# Fitting a nanobody to a bacterial VOC domain-containing protein

The site on this bacterial VOC domain-containing protein posed a problem of mixed chemistry. Aromatic and aliphatic side chains lay among charged and polar ones on its strands, beside a strongly acidic C-terminal tail. A nanobody had to cover the greasy surface without stranding the polar groups around it. All structures and binding outcomes here came from prediction, and none was measured experimentally.

Target sequence: MEMIPPGRLGWLDLTVDAAPEVRDFYSRVIGWKPEGVEMDGYDDFNMLDDTGEPAAGICHRKGMNAGIPPVWIPYFIVEDIETATKQAVRNGGEEVELRREEDGTLVLSILKDPAGAVFALFQSEEMDDEEDED

Starting nanobody: EVQLVESGGGTVQPGGSLRLSCEVSGTFLSILRMGWDRQAPGKQRELVATISIRGRINYADSVKGRFAISRDKDKNTVYLEMNNLKPEDTAVYYCDVKDLSGAGLRTYHSWGQGTQVTVSS

Residues were numbered sequentially along each chain, without an antibody numbering scheme. Each mutant was made from, and compared with, the best design so far, called the parent. Every change was in the binder.

At the start, the binder's CDR1 lay against target Trp11, Phe122 and Glu125, and Arg54 in CDR2 formed a salt bridge with target Asp80. CDR3 made backbone hydrogen bonds to the target's Trp11, Asp13, Asn46 and Arg99.

## 1. G104K+T107I

G104K+T107I, both in CDR3, left predicted binding about the same. The backbone of Gly104 had hydrogen-bonded to target Asp13 and Arg99, whereas lysine packed on target Val37 and Met39. Ile107 leaned on target Glu101 and Val107, more than threonine had. The pose shifted, and the new packing may only have offset what was lost. The parent was kept.

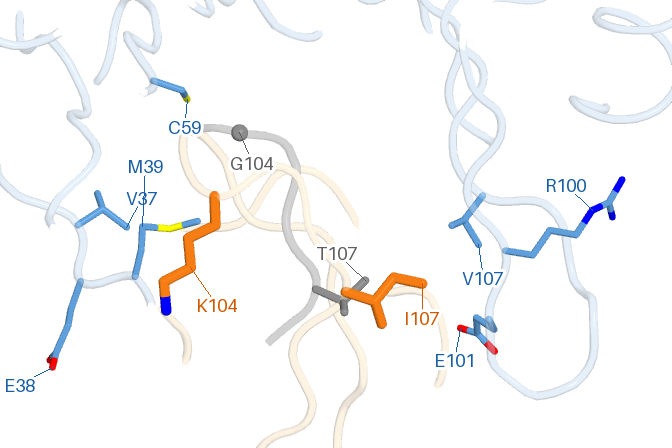
G104K+T107I near target Val37, Met39, Glu101 and Val107, with old side chains in gray, new ones in orange and target residues in blue. The close-ups each come from a single predicted structure, whose polar contacts are dashed; the discussion ignores those that don't recur across predictions.

## 2. R56K+T107H

R56K+T107H was predicted to weaken binding. Arg56 in CDR2 had only grazed target Asp132, as Thr107 had target Glu101. The mutant had no reliable pose, and such marginal contacts did not explain the loss. Neither change was retained.

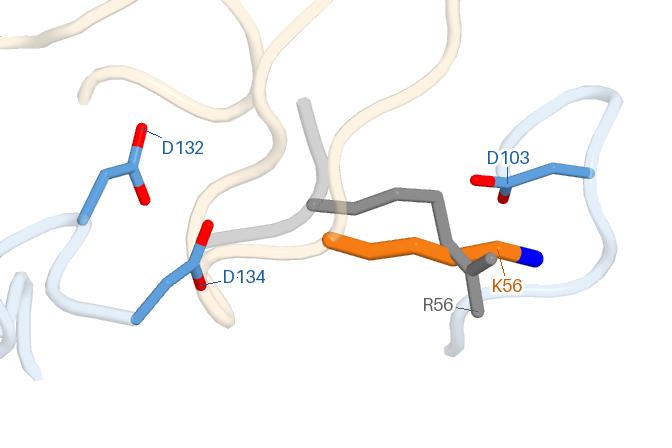
R56K with target Asp103, Asp132 and Asp134.

## 3. I53N+N58K

The CDR2 pair I53N+N58K made no appreciable difference to predicted binding. Ile53 had brushed the start of the target's tail. In a shifted pose, asparagine hydrogen-bonded to the backbone of target Ser124 and rested on Glu125. Binder position 58 made no lasting contact with either side chain. The parent stayed.

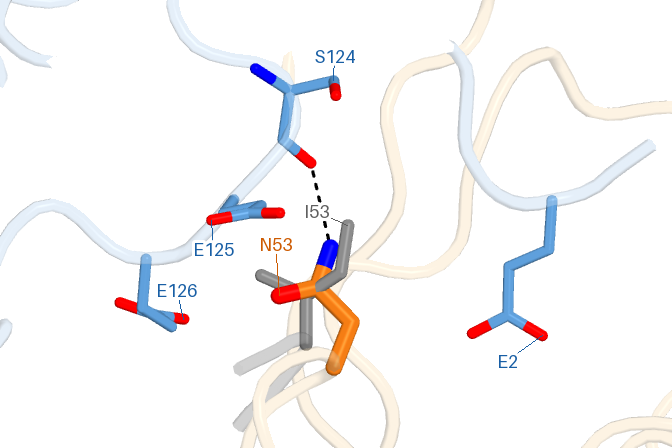
I53N near target Ser124, Glu125 and Glu126, with the old binder laid onto the new pose.

## 4. R56K

With R56K alone, predicted binding was essentially unchanged. Lysine kept the positive charge but gave up arginine's faint contact with target Asp132. This suggested that the loss in mutant 2 came from T107H, by itself or in combination. The change was not adopted.

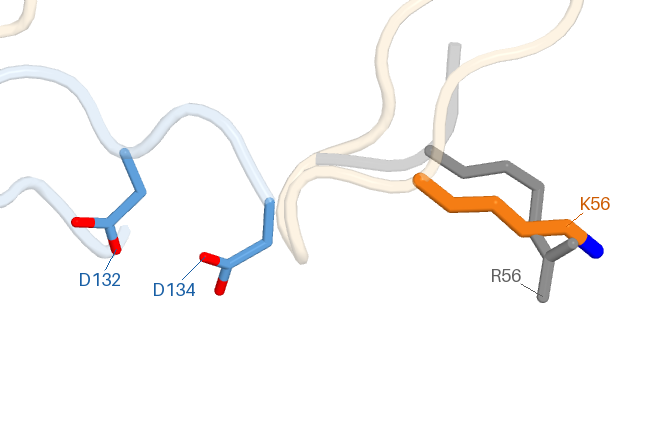
R56K with target Asp132 and Asp134.

## 5. G104A+R106K

G104A+R106K was expected to bind about as well as the parent. Ala104 traded glycine's backbone hydrogen bonds for packing on target Met39 and Asp44. Arg106 had lain on target Met39 and Met64, while lysine kept Met39 and bonded to the backbone of target Glu38. CDR3 had exchanged one set of contacts for another as the pose moved, and the parent remained.

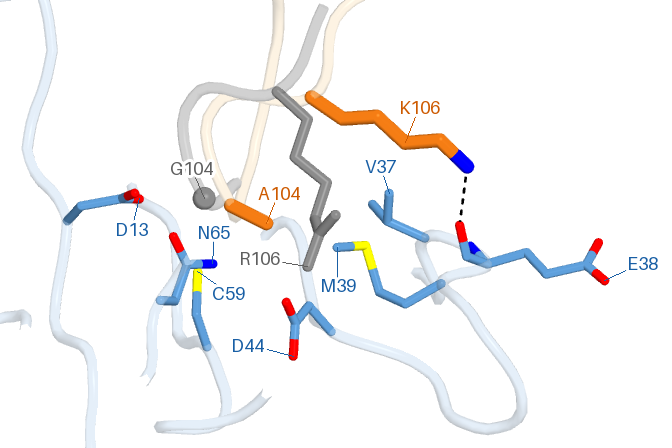
G104A+R106K among target Asp13, Glu38, Met39 and Asp44.

## 6. I53G+G104L

Predicted binding was weaker for I53G+G104L. The pair removed a side chain beside the target's tail and added a branched one where the CDR3 backbone met target Asp13 and Arg99. No dependable pose emerged, so the loss could not be traced to either change. Both were dropped.

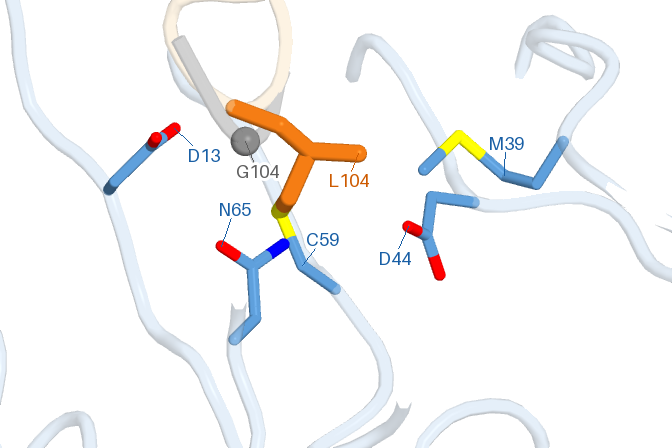
G104L with target Asp13, Met39, Asp44 and Asn65.

## 7. S52N

S52N in CDR2 gave a predicted gain. Serine had made no steady contact, but asparagine hydrogen-bonded to target Thr105. Its longer side chain probably brought a polar group within reach of that loop. Binder Ser30 stopped packing on target Glu125, as it had in several neutral mutants. S52N became the parent.

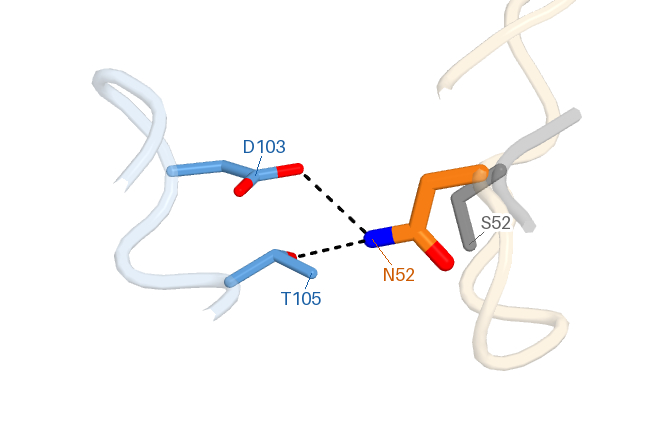
S52N beside target Asp103 and Thr105.

## 8. A103V+L105G

A103V+L105G, in CDR3, was predicted to strengthen binding. Ala103 had bonded through its backbone to target Asn46 and touched Gly57, whereas valine packed on target Phe45 and Asn46. Leu105 had sat against target Trp11, Tyr75, Leu108 and Phe122. Glycine gave that up and made backbone hydrogen bonds to target Tyr75 and Arg99, while binder Leu29 picked up packing on Tyr75.

Removing the leucine may have let the main chain approach polar partners while Leu29 helped cover the aromatic patch. The separate shares of the two changes were unknown, and both were carried forward.

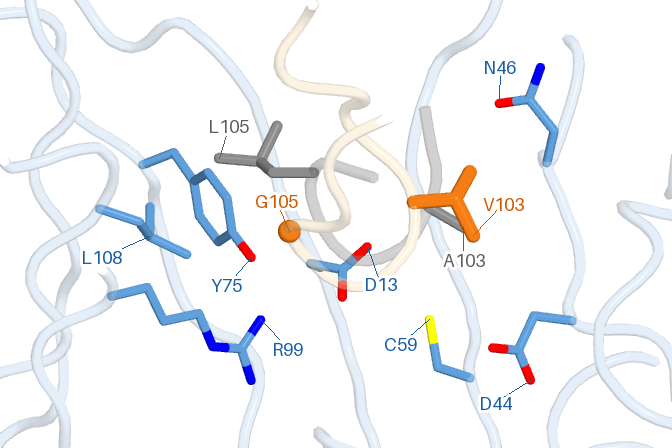
A103V+L105G with target Asn46, Tyr75, Arg99 and Leu108.

## 9. I31R+G104S

I31R+G104S brought a large predicted loss. In CDR1, Arg31 replaced isoleucine's backbone bond to target Glu125 with packing on Phe122 and a bond to the Gln123 backbone. Ser104 bonded to target Asp44 and Asn65 but lacked glycine's links to Asp13 and Arg99. The pose shifted, and binder Leu29 came off target Tyr75 and Phe122. The new contacts apparently could not repay those losses, and the mutant was set aside.

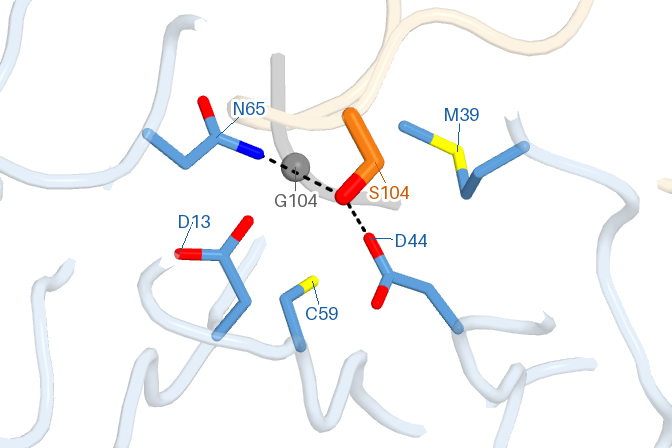
G104S with target Asp13, Met39, Asp44 and Asn65.

## 10. G102L+G104Y

G102L+G104Y was expected to be a much weaker binder. Leu102 kept the backbone bond to target Trp11 and added packing on Trp11 and Pro54. Tyr104 kept the bonds to target Asp13 and Arg99, lost the one to Asn65, and packed on Met39, Asp44 and Cys59.

Their neighbors fared worse: binder Val103 left target Phe45, Gly105 lost its bond to target Tyr75, and Arg106 lost a salt bridge with target Asp44. Bulk in place of both glycines may have distorted the loop. The parent was kept.

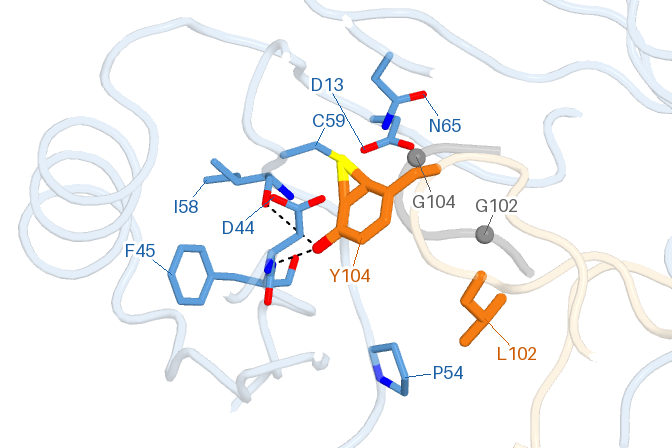
G102L+G104Y with target Asp13, Asp44, Phe45, Pro54 and Cys59.

## 11. I53D+Y108N

Predicted binding fell sharply with I53D+Y108N. Ile53 had packed on target Gln123 and Glu125, but aspartate hardly met the target. Asn108 in CDR3 lost tyrosine's light touch on target Val37 and Met39. The pose moved, breaking the bonds from binder Asn52 to target Thr105 and from binder Arg54 to target Asp80. Since asparagine had been tolerated at position 53, repulsion from the acidic tail was a plausible cause, though Y108N could have contributed. Neither was retained.

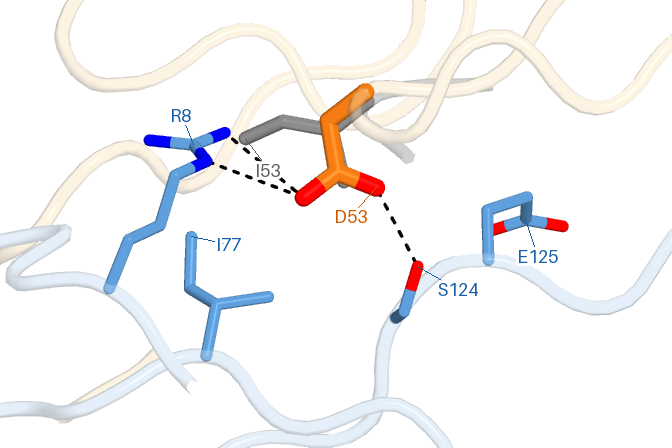
I53D near target Ile77, Ser124 and Glu125, with the old binder laid onto the new pose.

## 12. L32I+R106H

L32I+R106H was expected to be a stronger binder. Ile32 in CDR1 packed on target Glu101 and Val107, just as leucine had. His106 stayed on target Met39 and Met64 but gave up arginine's hydrogen bond to Tyr42 and salt bridge with Asp44. The contacts did not account for the gain, although they suggested that the salt bridge was dispensable. Both changes entered the parent.

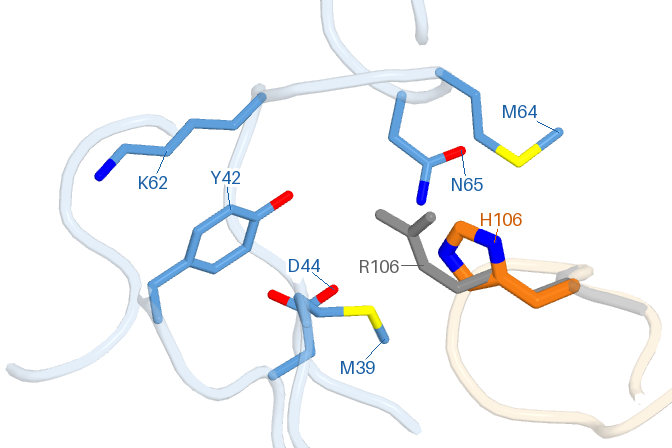
R106H with target Met39, Tyr42, Asp44 and Met64.

## 13. I51V+K98H

I51V+K98H produced a predicted gain. Ile51 in CDR2 had no steady contact in the parent, and valine only skimmed target Asp129. In CDR3, the salt bridge from Lys98 to target Glu101 gave way to a histidine that both hydrogen-bonded to and packed on that glutamate. Binder Arg54 also gained contact with target Glu82. The compact ring may have fitted better than a flexible lysine, but it was not tested alone. The pair was carried forward.

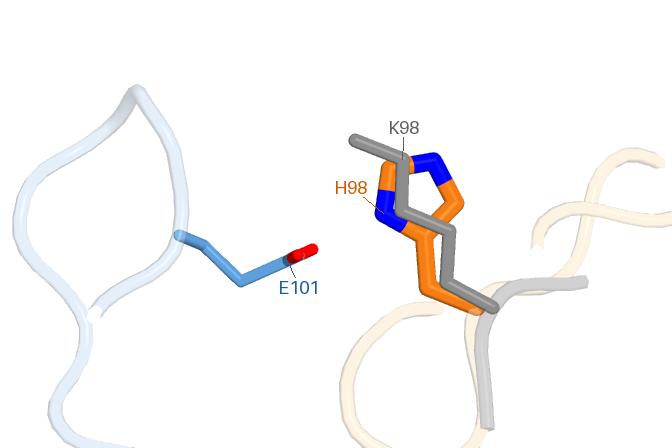
K98H beside target Glu101.

## 14. R54Y+I57W

The CDR2 pair R54Y+I57W was predicted to weaken binding greatly. Arg54 had paired with target Asp80 and packed on Glu82 and Met127, whereas tyrosine turned to target Thr105, Leu106 and Gln123. Ile57 had packed on target Asp129 and bonded backbone to backbone with Glu130, but tryptophan held no steady contact. Binder Ile53 also lost its main-chain bond to target Met127. CDR2 seemed to have lost much of its hold on the acidic surface, and the parent stayed.

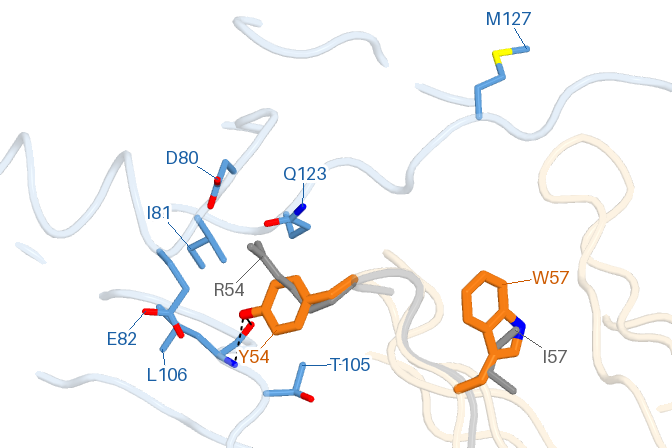
R54Y+I57W with target Asp80, Glu82, Thr105, Gln123 and Met127.

## 15. G105S+Y108V

For G105S+Y108V, predicted binding was far weaker. Ser105 preserved the backbone bond to target Arg99 and added a hydrogen bond and packing with Tyr75. Next door, however, binder Gly104 lost its bonds to target Asp13 and Arg99. Val108 lacked tyrosine's glancing contact with target Val37 and Met39. Even a small side chain at 105 may have displaced the loop, though the two changes were not separated. Both were discarded.

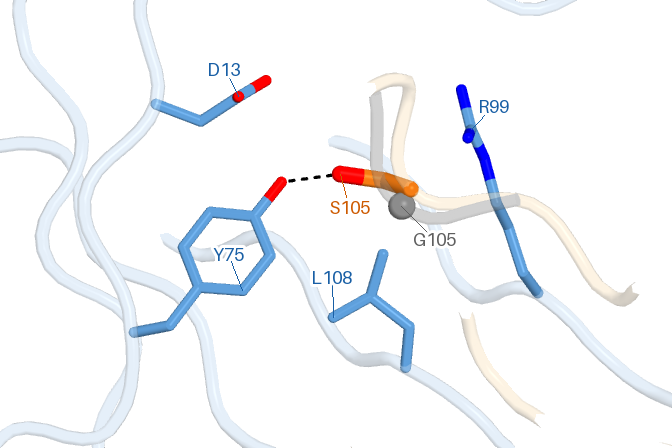
G105S with target Asp13, Tyr75, Arg99 and Leu108.

## 16. S30Y+Y108F

A large predicted loss followed S30Y+Y108F. Ser30 in CDR1 had bonded to the backbone of target Gln123 and packed on Ser124. Tyrosine instead reached the backbone of target Val107 and lay on Phe122 and Glu125. Phe108 packed on target Met39. Meanwhile binder Leu100 left target Val107, and binder Ile53 lost its bond to target Met127. The larger ring at 30 may have crowded out existing contacts. The parent was unchanged.

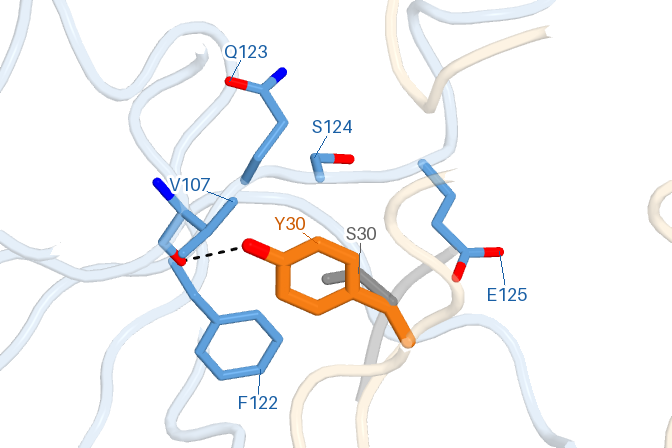
S30Y with target Val107, Phe122, Gln123, Ser124 and Glu125.

## 17. L29F+G105L

L29F+G105L was expected to bind much more weakly. Phe29 kept leucine's contacts with target Trp11 and Phe122 but not Tyr75. The restored Leu105 again covered target Trp11, Tyr75, Leu108 and Phe122, at the cost of the backbone bond to Arg99. The pose shifted, and binder Gly102 lost its bond to target Trp11. Two larger side chains probably competed for the same patch. Neither was kept.

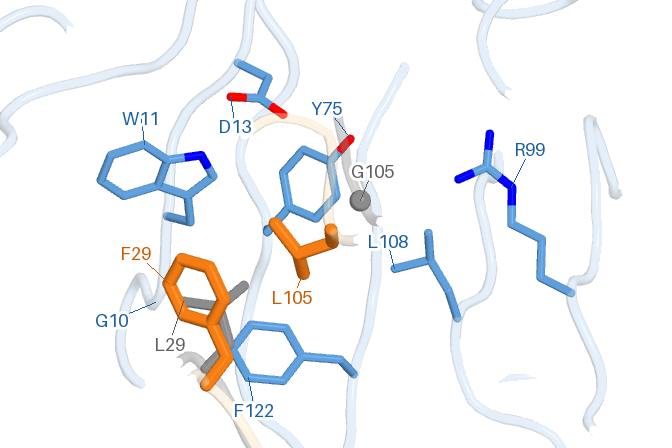
L29F+G105L with target Trp11, Tyr75, Arg99, Leu108 and Phe122.

## The resulting design

The best design was mutant 13, carrying L32I+I51V+S52N+K98H+A103V+L105G+R106H. Its predicted binding was far stronger than that of the starting nanobody, and its interface was modelled with confidence.

Final sequence: EVQLVESGGGTVQPGGSLRLSCEVSGTFLSIIRMGWDRQAPGKQRELVATVNIRGRINYADSVKGRFAISRDKDKNTVYLEMNNLKPEDTAVYYCDVHDLSGVGGHTYHSWGQGTQVTVSS

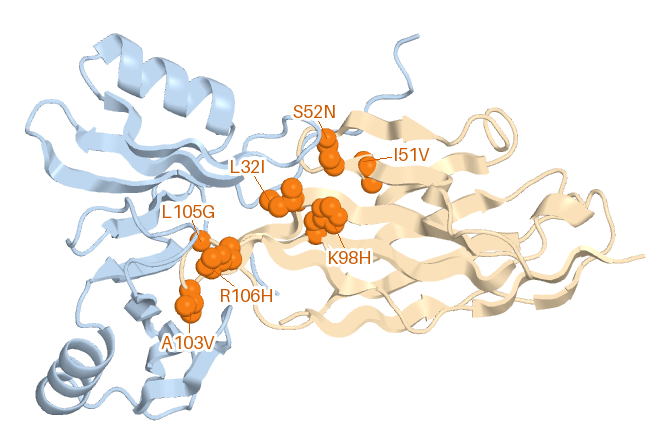
The final complex, with the target in pale blue, the binder in pale orange and side chains that differ from the start as orange spheres.

## What the target wanted

The predictions favored a glycine-rich CDR3 that bonded through its backbone: Gly102 to target Trp11, Gly104 to target Asp13, Asn65 and Arg99, and Gly105 to target Arg99. Moderate aliphatic side chains supplied the packing, with binder Leu29 on target Trp11, Tyr75 and Phe122, binder Ile32 and Leu100 on target Val107, and binder Val103 on target Val37 and Phe45. Histidines at binder positions 98 and 106 were compatible with target Glu101 and the Met39/Met64 pair, respectively.

On the polar side, the models favored Asn52 for reaching target Asp103 and Thr105, the only gain isolated to one change. They also favored keeping a small Ser30 by target Gln123 and a positive Arg54 by target Asp80. Binder Ile53, Gly55 and Ile57 held the target's tail through backbone bonds, supported by the basic framework residues Lys64, Arg71 and Lys73.

The predictions argued against a negative charge at binder position 53, aromatic bulk at 29, 30, 54 or 57, and side chains on the CDR3 glycines, although lysine and alanine at 104 had been tolerated in the starting design. Every replacement of binder Tyr108 also accompanied a large predicted loss. These warnings all came from paired changes, so they implicated positions without isolating them. Overall, the models favored side chains that left the backbone hydrogen bonds intact over larger ones that added packing at their neighbors' expense.